# Side-chain chemistry of a minibinder against a halobacterial ester cyclase

Binding the face of a β-sheet means covering its nonpolar side chains while keeping the charged ones around them paired or solvated. That is the problem at this site on an ester cyclase from Halobacteria, where methionines, a leucine, an isoleucine and tyrosines lie among acidic and basic residues.

Target sequence: MAQASTDTEQLLSEYANMWNEREYAKIPDLVSESFVIYDPAAPGGVARGRDGLEQFMRGIVSGFPDFHVTVLDTLSSEDKVMYEGRLSMTHEGEFDGIPPTGKKVELRYMGIIEIADGKVQQHRVYFNQLEALEQLGLTED

Starting binder, a helical protein of 66 residues: MTREEAIDEAFDIATSAFGLEDDLTPEERREVRRLAERSVDAEDPMEAMEDLNLLLKEIVARKRAQ

Folding the sequences together gives this model.
């Protein structure tokens, strides 16, 4: 992870843009058939394969039609990119069984992608889940 | 990029992602930096990243309780 790689950072940028623009047709170009994402927002914390990714993306966008991520900082190696991101979205649809709250969420988070054969093989997302719930007005008390 | 620069960057990414860039005790800072170092040095950084995540969540919980 010590050296920047233009190819790995460009792939992260295209992958983030795919999420921001709902470019589901690009999934086979950007992620492997064996792709996996570990994300606390996914059912069971994980989505697998290209179809699993598309289902997860559509679920997010259905609950948060204005979902948007910005990559703030990166640390790249030849096959991995660790990154800081910022998520912005408004809870305007049902998500995870919760009716829309109308609340806006803005979160900083970190993640890492692994790249194999020019495609994203694995993606892990880490964020402060209590902060997210608080912004949605869903914490007890 | 040198190894020390990479460790600094991993540390900055992790602490900024959890809102802790200005809120670590010296002991917390050393522990977070140790895991950032592991993430740079490890053949597979995924375990170090998970350990960072867990530590940062614990620190956030402590600050919240104060």
């Amino acid at each position: 992870m010590a050296q920047a790689s233009t190819d790995t950072e460009q792939l992260l940028s295209e992958y983030a843009n795919m999420w921001n623009e709902r470019e589901y047709a690009k999934i086979p170009d950007l992620v492997s058939e064996s792709f996996v994402i570990y994300d606390p927002a996914a059912p069971g914390g994980v989505a697998r394969g290209r179809d699993g990714l598309e289902q997860f993306m559509r679920g997010i966008v259905s609950g948060f039609p204005d979902f948007h991520v910005t990559v703030l900082d990166t640390l790249s190696s030849e096959d991995k990119v660790m990154y800081e991101g910022r998520l912005s979205m408004t809870h305007e649809g049902e998500f995870d069984g919760i009716p829309p709250t109308g609340k806006k969420v803005e979160l900083r988070y970190m993640g890492i992608i692994e790249i194999a054969d020019g495609k994203v093989q694995q993606h892990r997302v880490y964020f402060n889940q209590l902060e997210a719930l608080e912004q949605l007005g869903l914490t007890e008390d | 990029m040198t190894r020390e620069e990479a460790i600094d960057e991993a540390f900055d990414i992790a602490t900024s992602a959890f809102g802790l860039e200005d809120d670590l005790t010296p002991e917390e800072r050393r522990e977070v930096r140790r895991l950032a170092e592991r993430s740079v040095d490890a053949e597979d950084p995924m375990e170090a990243m998970e350990d960072l995540n867990l530590l940062l969540k614990e620190i956030v919980a402590r600050k919240r309780a104060q």

Each round makes one mutation in the parent, meaning the best design so far. All structures and binding effects here are computed, and it would take experiments to confirm them.

## Round 1: Phe18Gln

Binder Phe18, on helix 1, rests against target Met110, Tyr126, Phe127 and Asn128. In the prediction, Phe18Gln appears highly detrimental to binding. The variant has no reliable placement on the target, so its new contacts are unknown. A flexible, polar amide is probably a poor substitute for the broad ring covering this patch. The starting design remains the parent.

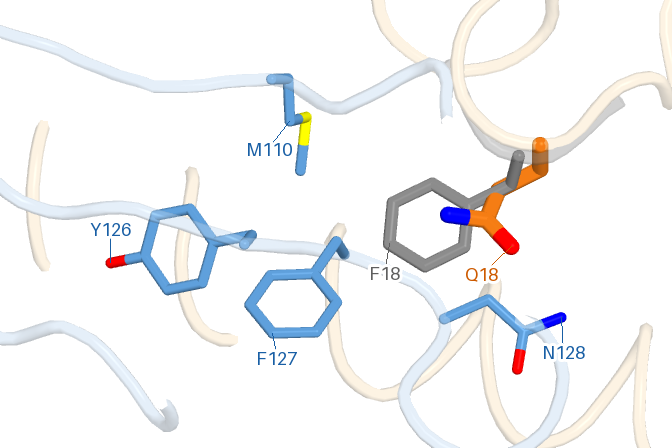
Phe18Gln laid onto the parent's pose, with the old side chain in gray, the new one in orange, and target Met110, Tyr126, Phe127 and Asn128 in blue. Each close-up shows one of several predicted models, with close polar atoms joined by dashes; a bond that most other predictions lack is treated as absent in the text.

## Round 2: Asn53Phe

On helix 3, binder Asn53 touches target Tyr126. For the Asn53Phe variant, the predicted affinity declines steeply, and the parent stands. The binder is modelled in a different pose, with Phe53 against target Asp73, Thr74, Met82, Tyr83, Glu84 and Met110, largely the surface that helix 1 covers in the parent. The move suggests that the ring fits poorly in the original arrangement, so these contacts should not be read as additions to it.

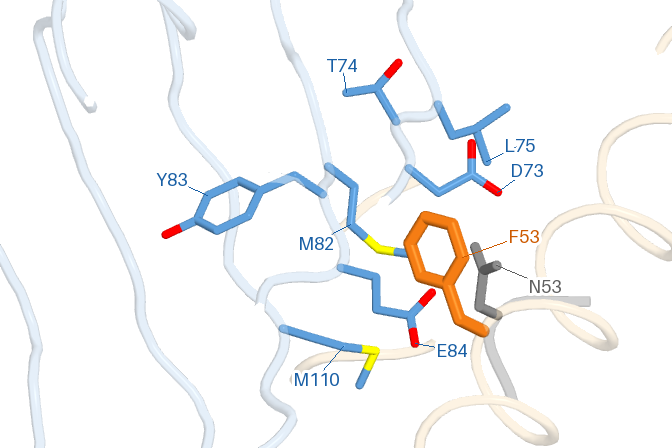
Asn53Phe with the parent laid onto the new pose, near target Asp73, Thr74, Met82, Tyr83, Glu84 and Met110.

## Round 3: Ile13Ser

Binder Ile13 reaches from helix 1 across the target's strands, meeting Asp73, Thr74, Met82 and Glu84. The computed verdict on Ile13Ser is greatly reduced binding, so isoleucine stays. No dependable complex emerges. Serine is small, polar and less inclined to form a helix, and it likely leaves much of this surface uncovered.

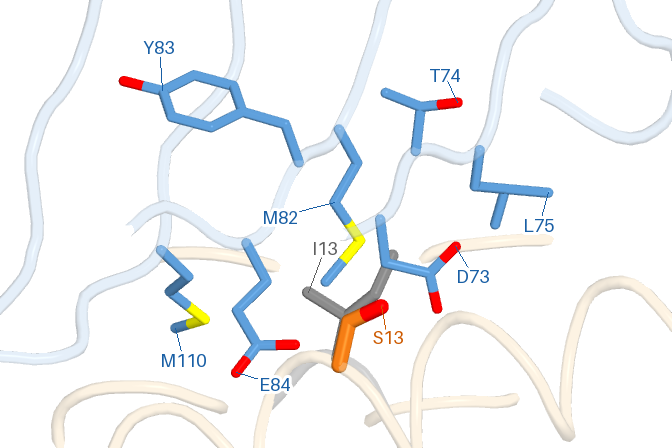
Ile13Ser laid onto the parent's pose, near target Asp73, Thr74, Met82 and Glu84.

## Round 4: Ile13Val

Valine now replaces the same isoleucine, which lies on target Asp73, Thr74, Met82 and Glu84. Following Ile13Val, the modelled complex shows severely impaired binding, and the parent is kept. The binder's position is uncertain. Valine retains the β-branch and nonpolar character while losing just one carbon, so the reach of isoleucine may matter, though there are no trustworthy contacts to explain so large a drop.

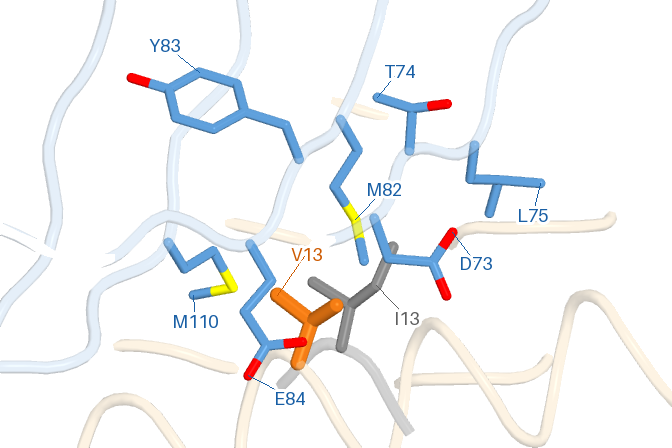
Ile13Val beside target Asp73, Thr74, Met82 and Glu84.

## Round 5: Phe18His

Histidine takes the place of the binder's phenyl ring beside target Met110 and Tyr126 through Asn128. If Phe18His is introduced, binding is expected to weaken sharply. The prediction does not settle on a bound arrangement, and Phe18 is retained. Imidazole is aromatic but smaller and much more polar, which suggests that a flat ring alone is insufficient.

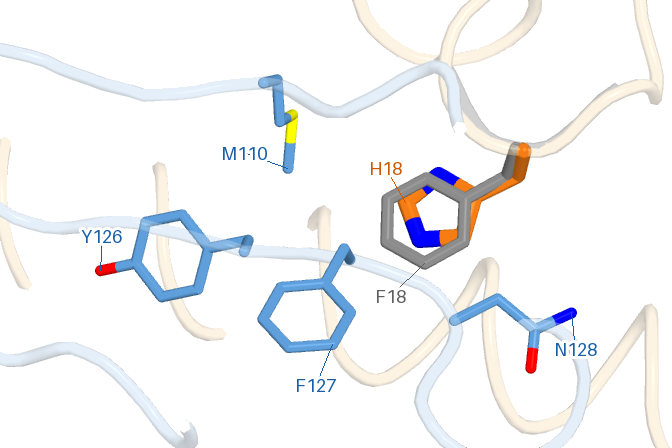
Phe18His laid onto the parent's pose, with target Met110, Tyr126, Phe127 and Asn128.

## Round 6: Met49Leu

Binder Met49, on helix 3, lies in the nonpolar middle of the site, among target Met82, Met110, Ile112 and Tyr126. Taken alone, Met49Leu is predicted to bind far less tightly than the parent and is set aside. Leucine still touches Met82 and Ile112 but loses Met110 and Tyr126. The two residues have similar volumes, so the likely issue is shape: the longer, unbranched methionine spans both sides of the patch.

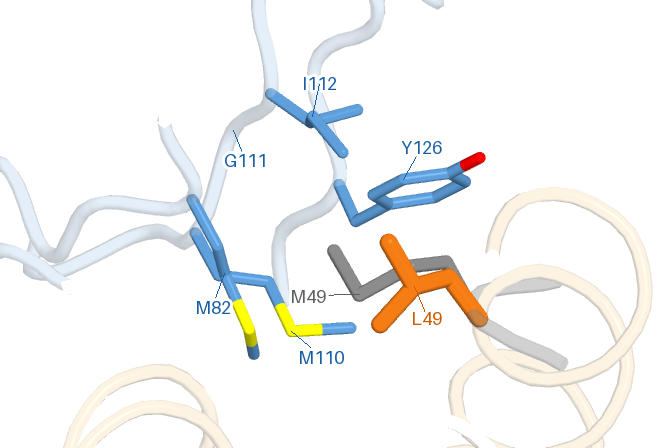
Met49Leu among target Met82, Met110, Ile112 and Tyr126.

## Round 7: Pro45Asp

Near the start of helix 3, binder Pro45 sits against target Lys80 and Ile112. Pro45Asp appears strongly detrimental to modelled binding, so proline stays. The aspartate keeps contact with Lys80 and forms a salt bridge to it, but no longer touches Ile112. An ion pair at the edge of the site probably cannot repay the lost nonpolar packing, and proline's rigidity may also help position the helix.

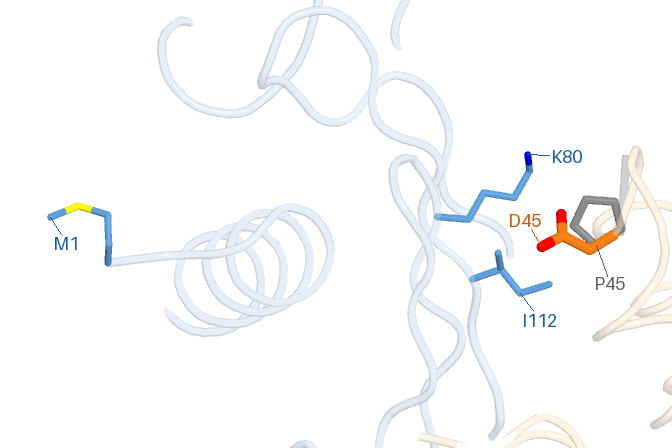
Pro45Asp next to target Lys80 and Ile112.

## Round 8: Met49Trp

Tryptophan replaces the binder methionine that bridges target Met82, Met110, Ile112 and Tyr126. For Met49Trp, the computed affinity falls a long way, leaving the parent in place. There is no credible docked structure to inspect. The rigid indole may be too bulky to lie between helix and sheet. Together with the leucine result, this suggests that the position needs a particular shape as well as hydrophobicity.

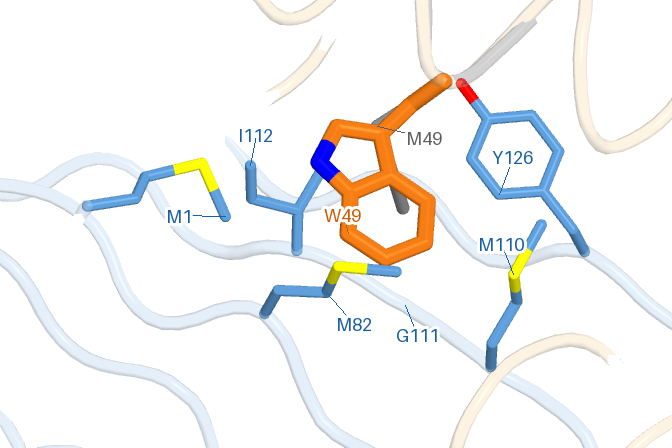
Met49Trp laid onto the parent's pose, with target Met82, Met110, Ile112 and Tyr126.

## Round 9: Phe18Lys

Binder Phe18, the ring against target Met110, Tyr126, Phe127 and Asn128, becomes lysine. The verdict on Phe18Lys is much weaker predicted binding, and it is not carried forward. The variant cannot be placed with any certainty. Lysine presumably loses the ring's packing and brings a charge to a patch with no acidic partner among those residues.

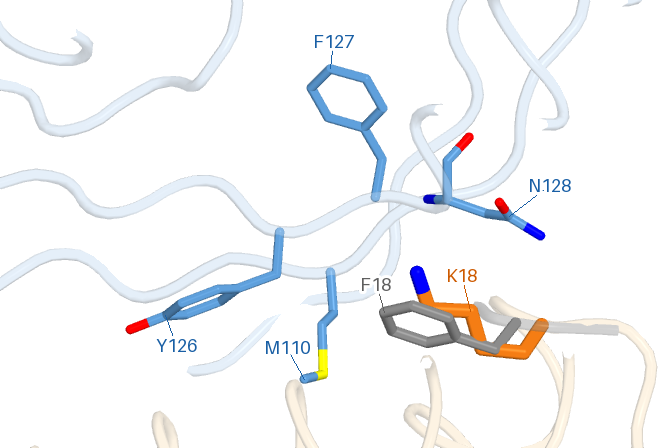
Phe18Lys laid onto the parent's pose, facing target Met110, Tyr126, Phe127 and Asn128.

## Round 10: Asn53Arg

Arginine replaces binder Asn53, the neighbor of target Tyr126. Following Asn53Arg, the complex shows badly impaired binding in the model, so the parent holds. Its geometry is unresolved. Arginine can stack on tyrosine, but here a long, charged side chain may lack room, and nearby target Arg124 could repel it.

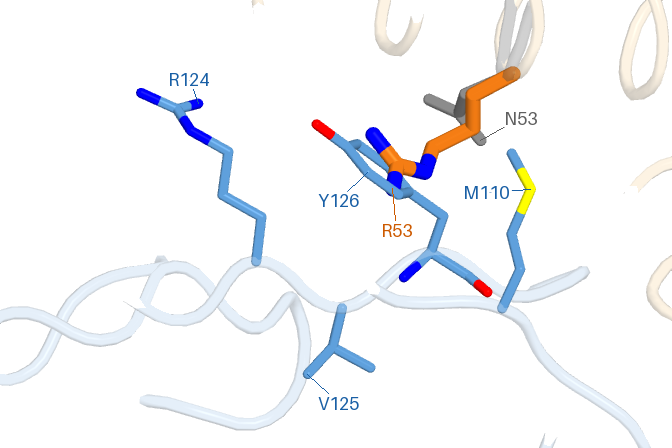
Asn53Arg laid onto the parent's pose, near target Met110, Arg124, Val125 and Tyr126.

## Round 11: Val40Met

Binder Val40, on helix 2, only grazes target Leu75. If Val40Met is introduced, binding is predicted to weaken, and valine is kept. The methionine does make fuller contact with Leu75, and binder Met46 gains a contact with target Gln122. These added contacts do not explain the decline.

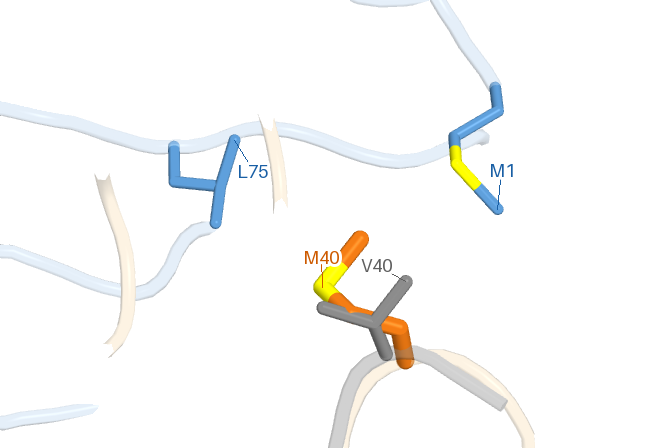
Val40Met with the target's Met1 and Leu75.

## Round 12: Asn53Met

This mutation exchanges the binder amide beside target Tyr126 for a flexible thioether. On its own, Asn53Met is expected to bind much less tightly than the parent and is dropped. No convincing pose is found. Aromatic, cationic and flexible nonpolar replacements all fare poorly here, and all are larger than asparagine, so limited space is a plausible common cause.

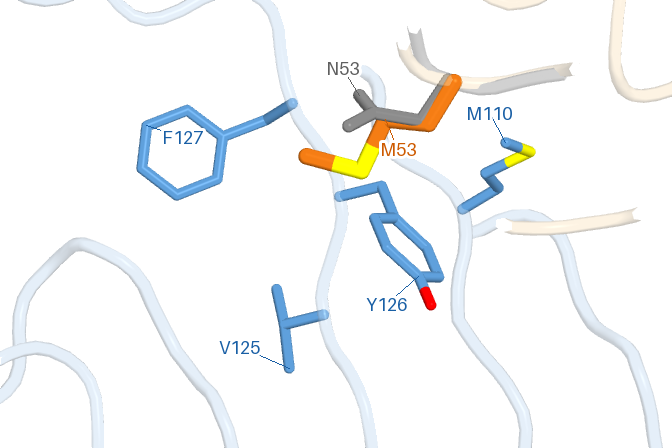
Asn53Met laid onto the parent's pose, near target Met110, Val125, Tyr126 and Phe127.

## Round 13: Met1Leu

The binder's Met1 lies in the loop ahead of helix 1 and brushes target Leu75. Met1Leu appears very damaging to predicted binding, so methionine remains. The bound structure is too uncertain to interpret, and such a light original contact does not account for the size of the effect.

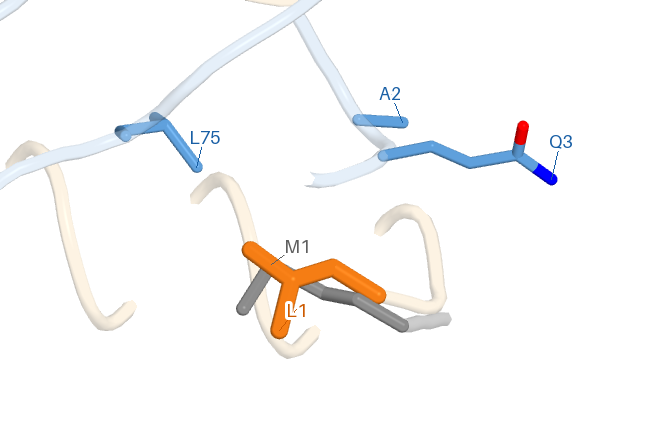
Binder Met1Leu laid onto the parent's pose, with target Ala2, Gln3 and Leu75.

## Round 14: Ala10Gln

Binder Ala10 points its methyl group from helix 1 toward target Met82. For Ala10Gln, the modelled affinity drops heavily, and the parent is unchanged. The binder finds no well-defined seat. Alanine probably lets the helix approach the sheet closely, whereas glutamine would need more space and a partner for its amide.

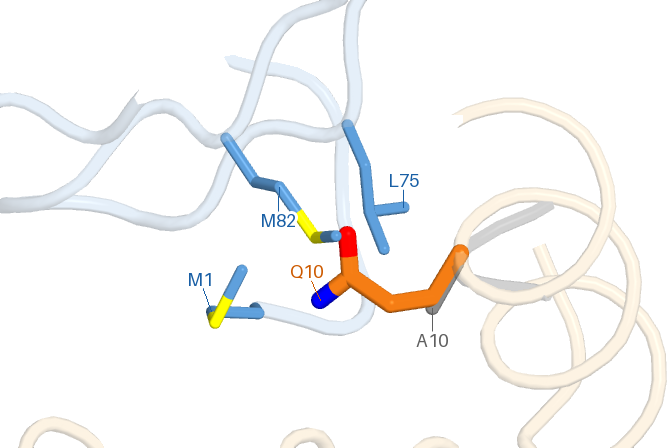
Ala10Gln laid onto the parent's pose, near target Leu75 and Met82.

## Round 15: Glu9Lys

Binder Glu9, on helix 1, touches target Leu75 and lies close to the similarly charged target Asp73. The verdict on Glu9Lys is improved predicted binding, and this variant becomes the parent. Lys9 preserves the Leu75 contact, lies against Asp73 and forms a salt bridge with it. The likely reason for the gain is that repulsion becomes attraction while lysine's methylene groups maintain the packing.

Binder Met46 also picks up target Gln122. That contact accompanies Val40Met too, which makes it a less persuasive explanation.

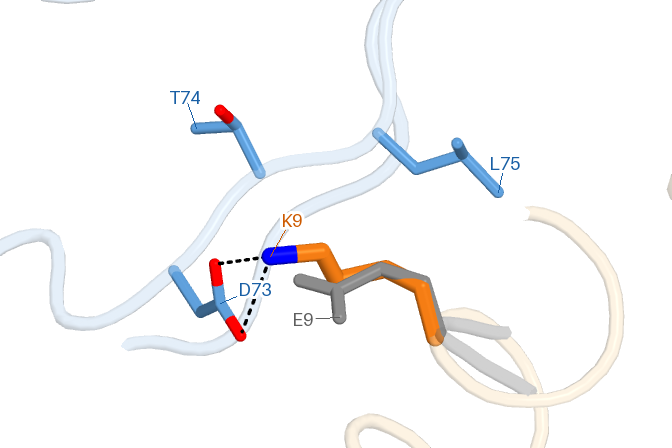
Glu9Lys beside target Asp73, Thr74 and Leu75.

## Round 16: Phe18Tyr

In the parent carrying Lys9, a hydroxyl is added to binder Phe18, whose ring meets target Met110, Tyr126, Phe127 and Asn128. Following Phe18Tyr, the complex shows essentially unchanged computed binding, so the parent keeps phenylalanine. Tyr18 holds on to Phe127 and Asn128 but leaves Met110 and Tyr126, while binder Glu50 gains a salt bridge with target Arg124. These changes may offset each other. Set beside glutamine, histidine and lysine, the result suggests that a six-membered aromatic ring is the important feature.

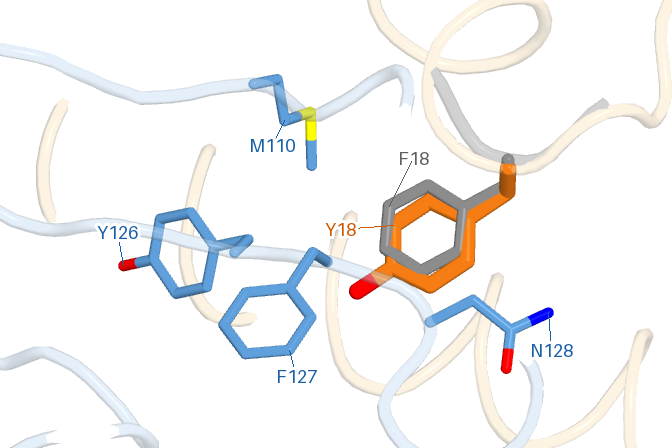
Phe18Tyr against target Met110, Tyr126, Phe127 and Asn128.

## Round 17: Lys57Asn

Binder Lys57, on helix 3, makes only glancing contact with target Phe127 and Gln129. By the prediction, Lys57Asn may well bind more tightly than the parent, and it is carried forward. Asn57 hydrogen-bonds to the backbone of both target residues. Its short amide probably suits the distance to that backbone, and unlike lysine's amine it can both donate and accept hydrogen bonds.

Elsewhere, binder Glu50 pairs with target Arg124, binder Val60 meets target Asn128, and binder Arg64 settles against target Glu134. Binder Phe18 loses its contact with target Tyr126. Some of the benefit may therefore come from this wider adjustment.

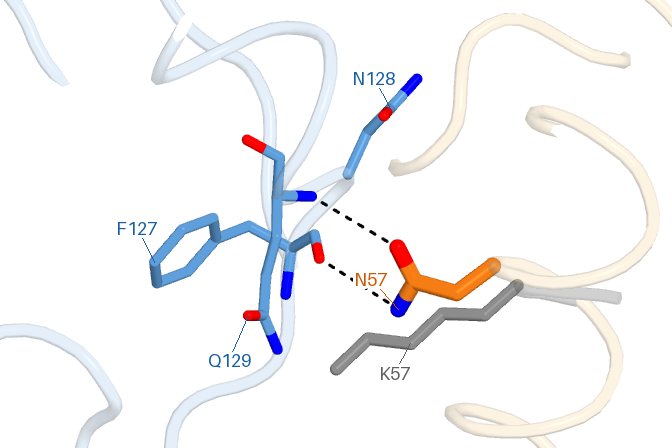
Lys57Asn with target Phe127, Asn128 and Gln129.

## The resulting design

The best design of the series combines Glu9Lys and Lys57Asn. Its predicted binding is far better than that of the starting design, and its interface is modelled with confidence.

Final sequence: MTREEAIDKAFDIATSAFGLEDDLTPEERREVRRLAERSVDAEDPMEAMEDLNLLLNEIVARKRAQ

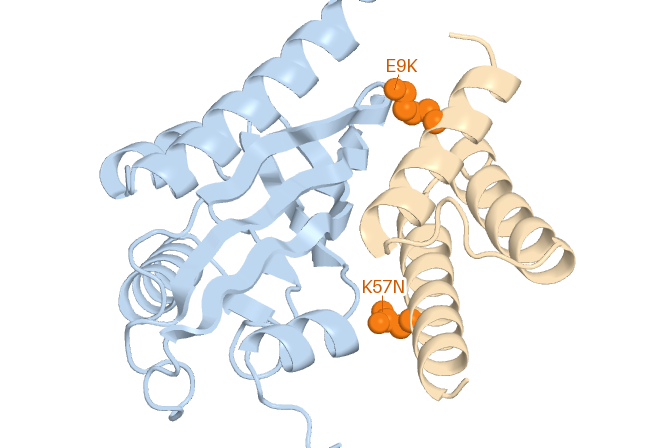
The whole final complex, with the target in pale blue, the binder in pale orange, and the side chains from Glu9Lys and Lys57Asn as orange spheres.

## What this target wants from a binder

The predictions favor a closely fitted nonpolar core supplied by helices 1 and 3. On helix 1, that means a small Ala10 against target Met82, a full-length Ile13 across the neighboring strands, and phenylalanine or tyrosine at position 18 beside target Phe127 and Asn128. On helix 3, it means Pro45 on target Lys80 and Ile112, a flexible Met49 reaching target Met82, Met110, Ile112 and Tyr126, and a compact Asn53 next to that tyrosine.

Around the core, they favor polar groups matched to their partners: a positive charge at binder position 9 for target Asp73, and a short amide at position 57 for the backbone of target Phe127 and Gln129. The final model also has binder Ser16 hydrogen-bonded to target Glu84 and Arg108, with salt bridges from binder Glu21 to target Arg108, binder Glu50 to target Arg124, and binder Arg64 to target Glu134 and Asp141. No mutation tests those binder positions directly.

The predictions disfavor shortening the binder's Ile13, enlarging Ala10 or Asn53, putting strongly polar or charged residues at position 18, and replacing Met49 with a branched or bulky side chain. They also prefer Met1 to leucine and Val40 to methionine, for reasons the contacts leave unclear. A new salt bridge looks most useful when it preserves the existing packing, as with binder Lys9, and a poor trade when it gives up a nonpolar contact, as with binder Asp45.